# Side-chain swaps in a minibinder against a CGNR zinc finger protein

Acidic side chains lie beside aliphatic ones at this largely helical site, and a binder must somehow cover the nonpolar surface without leaving charges stranded. The target was a CGNR zinc finger domain-containing protein from Actinomycetes, possibly a single domain of it.

Target sequence: MLTSGSSPAAAARRAAELVGVLTGPDAATDSRTLADLVSAVLAEHGEPDIGELTSADVDDLRAAAAELRRVFEAAAVDEAAETLNVLLRRHAGPPRLTRHGDTGWHLHIDADDDGPWGTWLITSSAWALSVLLADQQRLPVGICAAPTCSTPYVDVGHGTGRQYCSTRCATRVRVATHRKRTATDS

Starting 69-residue minibinder: SELEEIARRLRELYEAFAATPAGKEAMARGGSSFKPFESLLILARHRLRQGKDPEETLEFVAQLMGNPR

The predicted pose of the binder on its target:
Amino acid sequence: MLTSGSSPAAAARRAAELVGVLTGPDAATDSRTLADLVSAVLAEHGEPDIGELTSADVDDLRAAAAELRRVFEAAAVDEAAETLNVLLRRHAGPPRLTRHGDTGWHLHIDADDDGPWGTWLITSSAWALSVLLADQQRLPVGICAAPTCSTPYVDVGHGTGRQYCSTRCATRVRVATHRKRTATDS
Amino acid sequence: SELEEIARRLRELYEAFAATPAGKEAMARGGSSFKPFESLLILARHRLRQGKDPEETLEFVAQLMGNPR
Repeated sequence: MLTSGSSPAAAARRAAELVGVLTGPDAATDSRTLADLVSAVLAEHGEPDIGELTSADVDDLRAAAAELRRVFEAAAVDEAAETLNVLLRRHAGPPRLTRHGDTGWHLHIDADDDGPWGTWLITSSAWALSVLLADQQRLPVGICAAPTCSTPYVDVGHGTGRQYCSTRCATRVRVATHRKRTATDS
Repeated sequence: SELEEIARRLRELYEAFAATPAGKEAMARGGSSFKPFESLLILARHRLRQGKDPEETLEFVAQLMGNPR
């Protein structure tokens, strides 16, 4: 079981990418390829030694990611907060301070250290997103507004309200909008 | 497209790796220690959709070719 020791922003970015992989276009691939994608994402986010994910683990993660995606899809901060509360009530245990070997004391909110991968994904992500929401008092996440993209993103810190998952998507939309105006104005 | 260019470069790297002793051993063992070319390409595609840099994507995906698990 992975720890929840990452900063809220770091855990939220990990959540956005995992939800993107598990609910996006690439999720239609076979379980082995999807397990490889999930493992690669976790390694990039500092979790390189998770062992092999079984097809059952992948199915569990798909279901968890689908629930989490609803937070990313929220239209307003109140909706996101309500969705997060539902996820926390259903999946989180009472908060506990715990330690694992050399990690020092840290906060733990899932029921088991070796619990299902889906429970880990939901509890670690919902906790991080709840902290960010409470700190910012605005949506900490979104879904890319580009018409052919549905990639989840994180919107933390200083900003004017992010709409796109990346600068590349923002640029692509600007170029496409310019072409439409040019064609219509002719 | 960026994906087509990445796929071409990744295939060149994959074929070069497959020709090495380490590559031949990895392919012979299979399983989680070996990633088929299509899996690497799907990973690259995913990263490009996330807005990651193409060069960084190629480097990251290429590093996975010989990493045992």

All structures and outcomes below were computed, and none was measured at the bench. In each round, a script applied swaps to the running best binder, which changed only when a variant surpassed it. The starting design could not be placed reliably on the target, so its contacts were unknown.

## Round 1: F34→L and K35→F

Two binder loop residues, neither with known contacts, were changed by F34→L and K35→F. With both in place, the binder was predicted to underperform the running best. Its placement stayed uncertain, and the effect of moving the aromatic ring could not be separated from that of losing a positive charge.

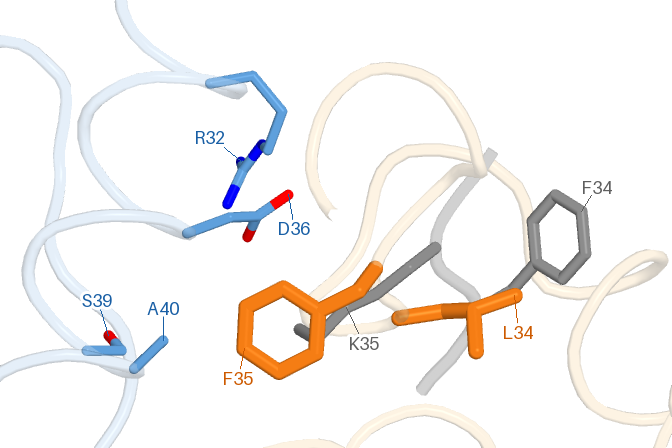
F34→L and K35→F near target R32, D36, S39 and A40, with old side chains gray, new ones orange and target residues blue. Throughout, dashed lines are the polar contacts of just the one model drawn; the text counts only contacts that most of the models share.

## Round 2: P36→Q and S39→D

P36→Q removed a loop proline and S39→D put an acid into the binder's third helix, both at positions without established partners. Swapped into the running best, the pair impaired predicted binding. No dependable pose emerged. A looser loop or repulsion from the target's acids might have been responsible.

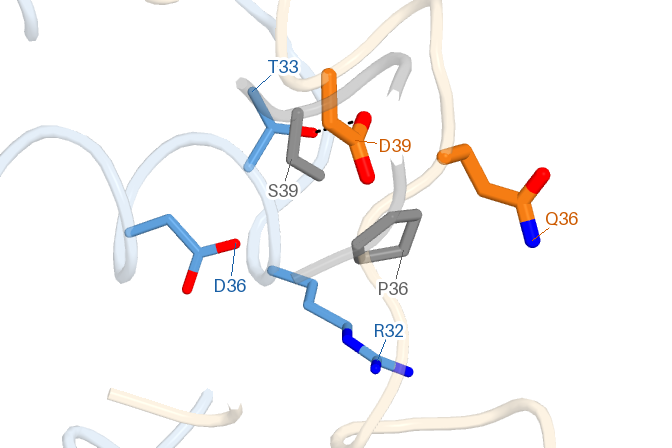
P36→Q and S39→D near target R32, T33 and D36.

## Round 3: L43→K

L43→K replaced a nonpolar third-helix residue, its contacts unresolved, with a charged one. After the swap, the binder showed a loss in predicted affinity. The complex remained ill-defined, so a need for nonpolar surface here was only a possibility.

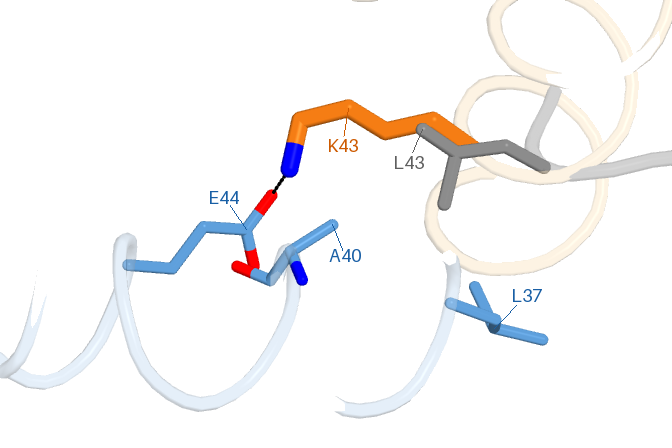
L43→K near target L37, A40 and E44.

## Round 4: H46→R

H46→R exchanged a compact ring in the third helix, also without assigned contacts, for a long cation. The variant was predicted to underperform the running best. It too lacked a trustworthy placement, leaving the cause open.

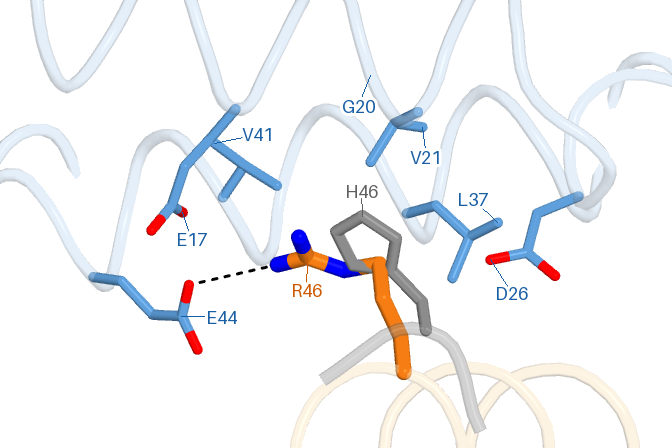
H46→R near target E17, V21, D26 and L37.

## Round 5: Q50→T

Q50→T shortened a polar side chain at the end of the third helix, whose partners were unknown. The change left modelled binding about the same. With the pose still unsettled, this said little about the position, and the swap was not retained.

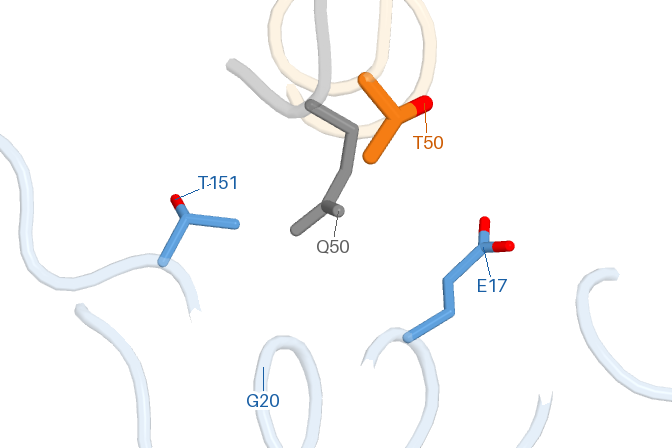
Q50→T near target E17, G20 and T151.

## Round 6: G31→P

G31→P constrained a flexible loop position that had no assignable contacts. The binder showed approximate parity in predicted affinity with the running best. Its position on the target was still doubtful, and the starting design was kept.

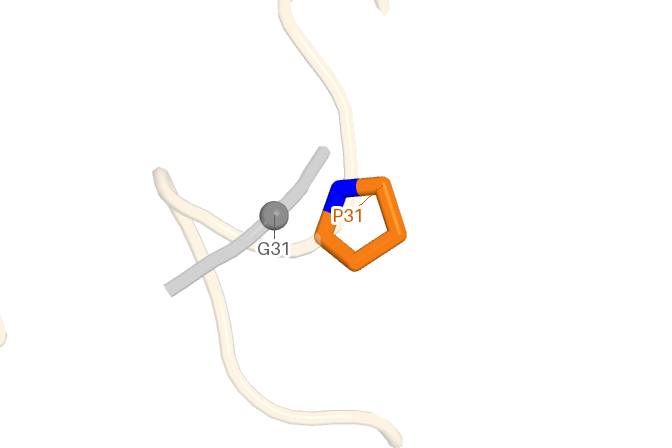
G31→P, with the old binder laid onto the new pose and no target residue close enough to draw.

## Round 7: L64→Q and N67→R

L64→Q made a fourth-helix position polar, and N67→R added a positive charge to the binder's tail. Neither original residue had defined contacts. With these swaps in place, the binder was predicted to outperform the running best, and both were carried forward.

A credible pose now appeared. Binder Q64 had no consistent partner, while R67 only grazed target P48 and D49. Added positive charge may have suited the acidic surface, or removing leucine may have discouraged competing arrangements, but neither swap was tested alone.

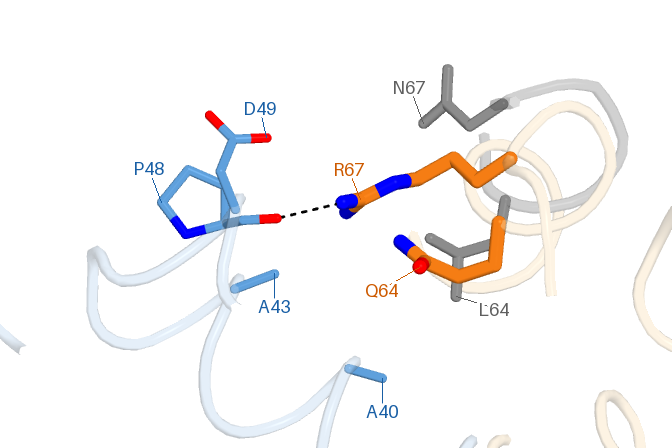
L64→Q and N67→R near target A40, A43, P48 and D49.

## Round 8: R47→H

R47→H replaced a third-helix arginine that formed a salt bridge with target E44. The change impaired predicted binding, and the pose became unreliable again. Histidine is shorter and mostly neutral, so it probably could not sustain an ion pair that helped position the helix.

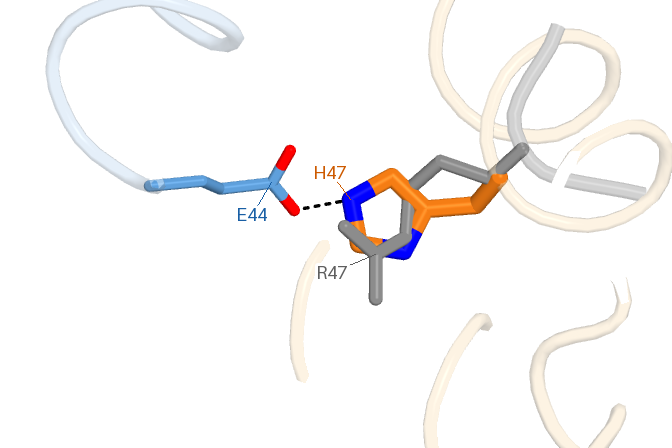
R47→H beside target E44.

## Round 9: G51→E

G51→E added a side chain just beyond the third helix, where glycine had brushed target S166 and R168. Predicted affinity was roughly level with the running best, and the swap was set aside.

Binder E51 rested against target S166 and T167 and hydrogen-bonded to the backbone of T167 and R168. However, binder S39 traded its hydrogen bond and packing with target D36 for contact with T33, and binder F60 left target E44. The gains and losses plausibly cancelled.

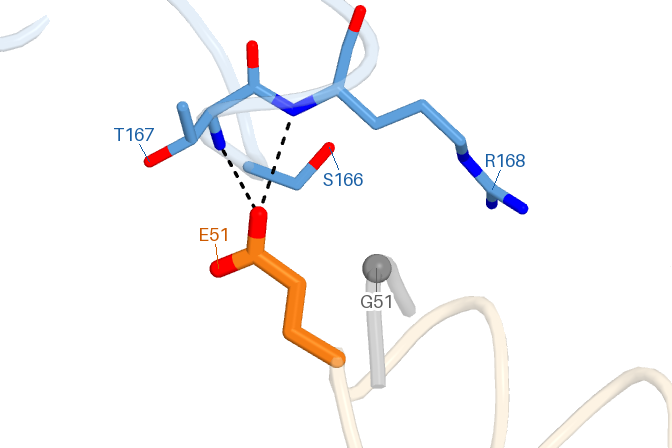
G51→E beside target S166, T167 and R168.

## Round 10: K35→R

K35→R kept the charge of a loop lysine that lay against target D36. The resulting binder was predicted to roughly match the running best, so lysine stayed. Binder R35 formed a salt bridge with target D36, while binder S39 stopped packing against that residue. An exposed ion pair may have offered little net benefit once it displaced water and a neighbouring contact.

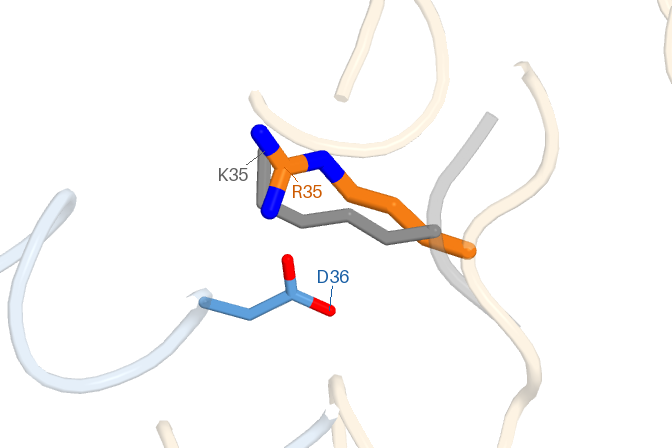
K35→R beside target D36.

## Round 11: I42→L

I42→L moved the branch point of a third-helix side chain that nestled against target D26, T33 and L37. Swapped into the running best, it greatly boosted predicted binding and was carried forward.

Binder L42 touched the same target residues. Elsewhere, binder Q50 gained a hydrogen bond to target E17, while binder K35 and F60 lost their packing against target D36 and E44, respectively. These changes did not obviously account for so large a gain. Leucine favors helices more than β-branched isoleucine does, and its shape may have seated the helix better.

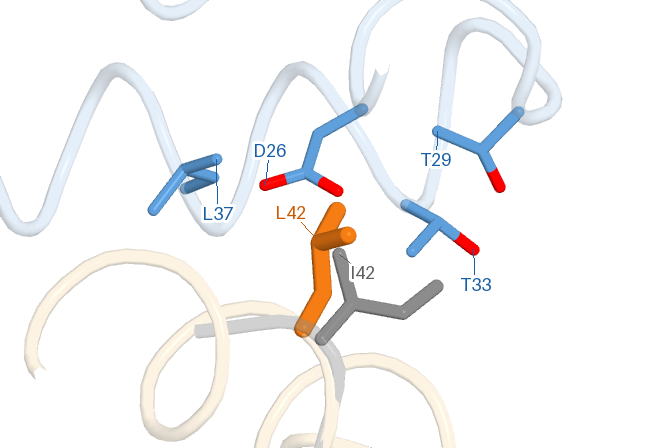
I42→L among target D26, T29, T33 and L37.

## Round 12: P36→E and L48→V

P36→E altered a loop proline in slight contact with target D36, and L48→V shortened a third-helix leucine that skimmed target R168. After these swaps, the binder showed a loss in predicted affinity.

Binder E36 found no stable partner, and V48 still only skimmed target R168. Binder S33 and F34 engaged target D36 as binder S39 let go of it, and binder L42 lost target T33. Proline may have helped organize the loop, which would also fit round 2, but both rounds included another swap.

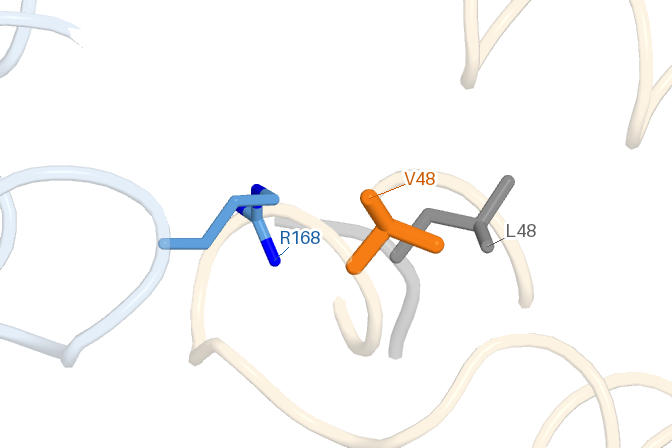
L48→V beside target R168.

## Round 13: E2→R and S39→T

E2→R reversed the charge of a first-helix glutamate that formed a salt bridge with target R168. S39→T enlarged a serine that hydrogen-bonded to and lay against target D36. With both in place, the binder was predicted to fall far short of the running best.

Binder R2 was left with only glancing contact to target R168, now a like charge. Binder T39 touched target T33 and D36 without the hydrogen bond. Binder L42 lost target D26 and T33, and binder H46 lost target L37. New salt bridges from binder K52 to target E17 and E44 did not compensate. Either swap could have shifted the central helix.

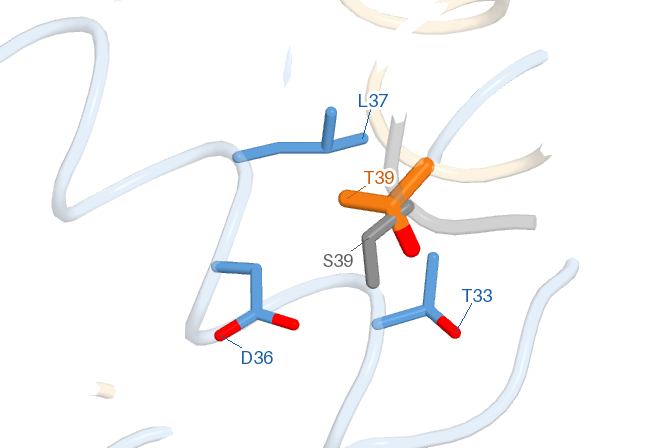
S39→T near target T33, D36 and L37.

## Round 14: H46→R

H46→R was applied to the current running best, in which the histidine hydrogen-bonded to target E17 and fitted against E17, V21 and L37. The swap severely impaired predicted binding.

Binder R46 kept contact with target V21 and formed a salt bridge with D26, but gave up E17 and L37. Binder L42 lost target D26 and T33, and binder R49 lost target P25, although binder K52 paired with target E44. Consistent with round 4, arginine seemed unable to replace a compact ring that provided both packing and a hydrogen bond.

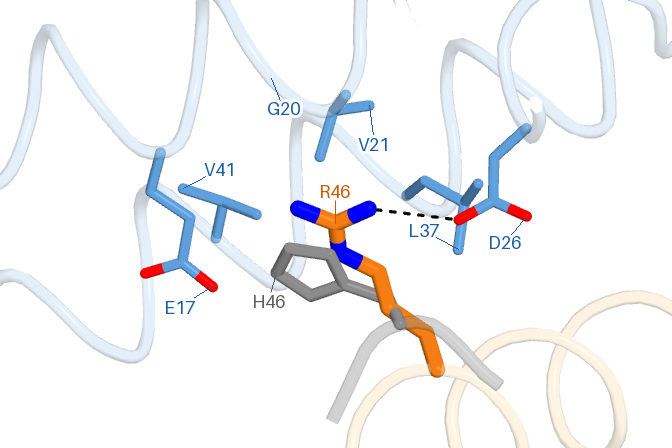
H46→R among target E17, V21, D26 and L37.

## Round 15: R45→N

R45→N replaced a third-helix arginine that was ion-paired with target D26. The binder then showed a large loss in predicted affinity. Its N45 made no lasting contact with the target, presumably because asparagine lacked both the reach and the charge to engage the aspartate.

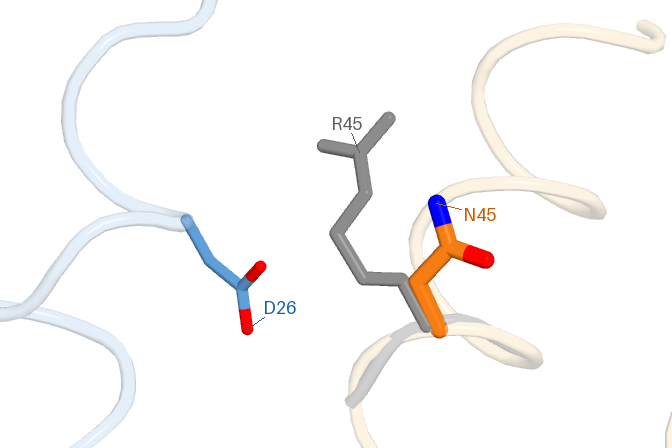
R45→N near target D26.

## Round 16: G31→P

G31→P returned in the current background, where the loop glycine had no persistent target contact. With proline in place, the binder was predicted to outperform the running best, and the swap was kept.

Binder P31 also stayed clear of the target, so contacts did not explain the gain. Loop stiffening may have helped once the interface was established, which would fit the neutral outcome in round 6.

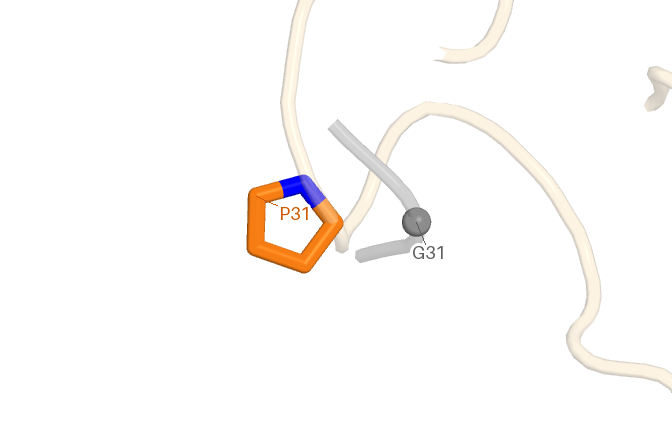
G31→P, with no target residue close enough to draw.

## The best design

The best design combined G31→P, I42→L, L64→Q and N67→R. Its modelled interface was well defined, and its predicted binding far exceeded that of the start.

Final sequence: SELEEIARRLRELYEAFAATPAGKEAMARGPSSFKPFESLLLLARHRLRQGKDPEETLEFVAQQMGRPR

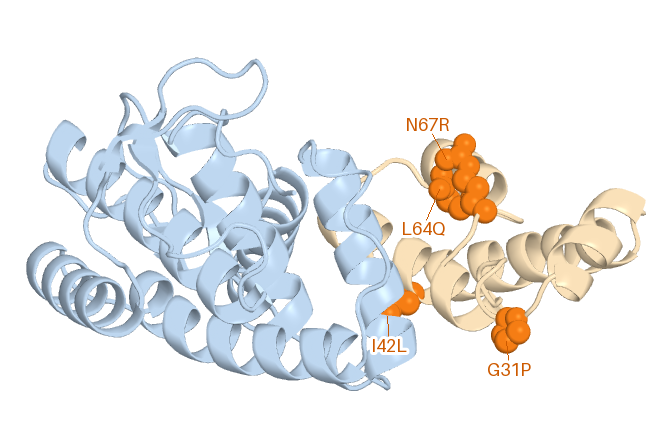
The whole final complex, with the target pale blue, the binder pale orange and side chains that differ from the start as orange spheres.

## What the target wanted from a binder

The predictions favored an interface carried by the binder's third helix. Leucine at 42 covered target D26, T33 and L37, and leucine at 43 met target A40. Histidine at 46 fitted against target V21 and L37 while hydrogen-bonding to E17. Long cations flanked this core, with binder R45 and R47 pairing with target D26 and E44, respectively. Binder R49 also paired with target D26 but was never varied.

Support was weaker at the periphery. Binder S39 and Q50 hydrogen-bonded to target D36 and E17, respectively, while binder E2 and the backbone of L48 engaged target R168. Binder R69, also untested, paired with target D36 but sat close to the like-charged R32. Proline at 31 and the Q64/R67 pair were favored despite little or no direct contact.

The predictions argued against isoleucine at 42, lysine at 43, arginine at 46 and shorter, neutral residues at 45 or 47. New salt bridges or hydrogen bonds brought no predicted gain when they came at the expense of existing contacts along the third helix.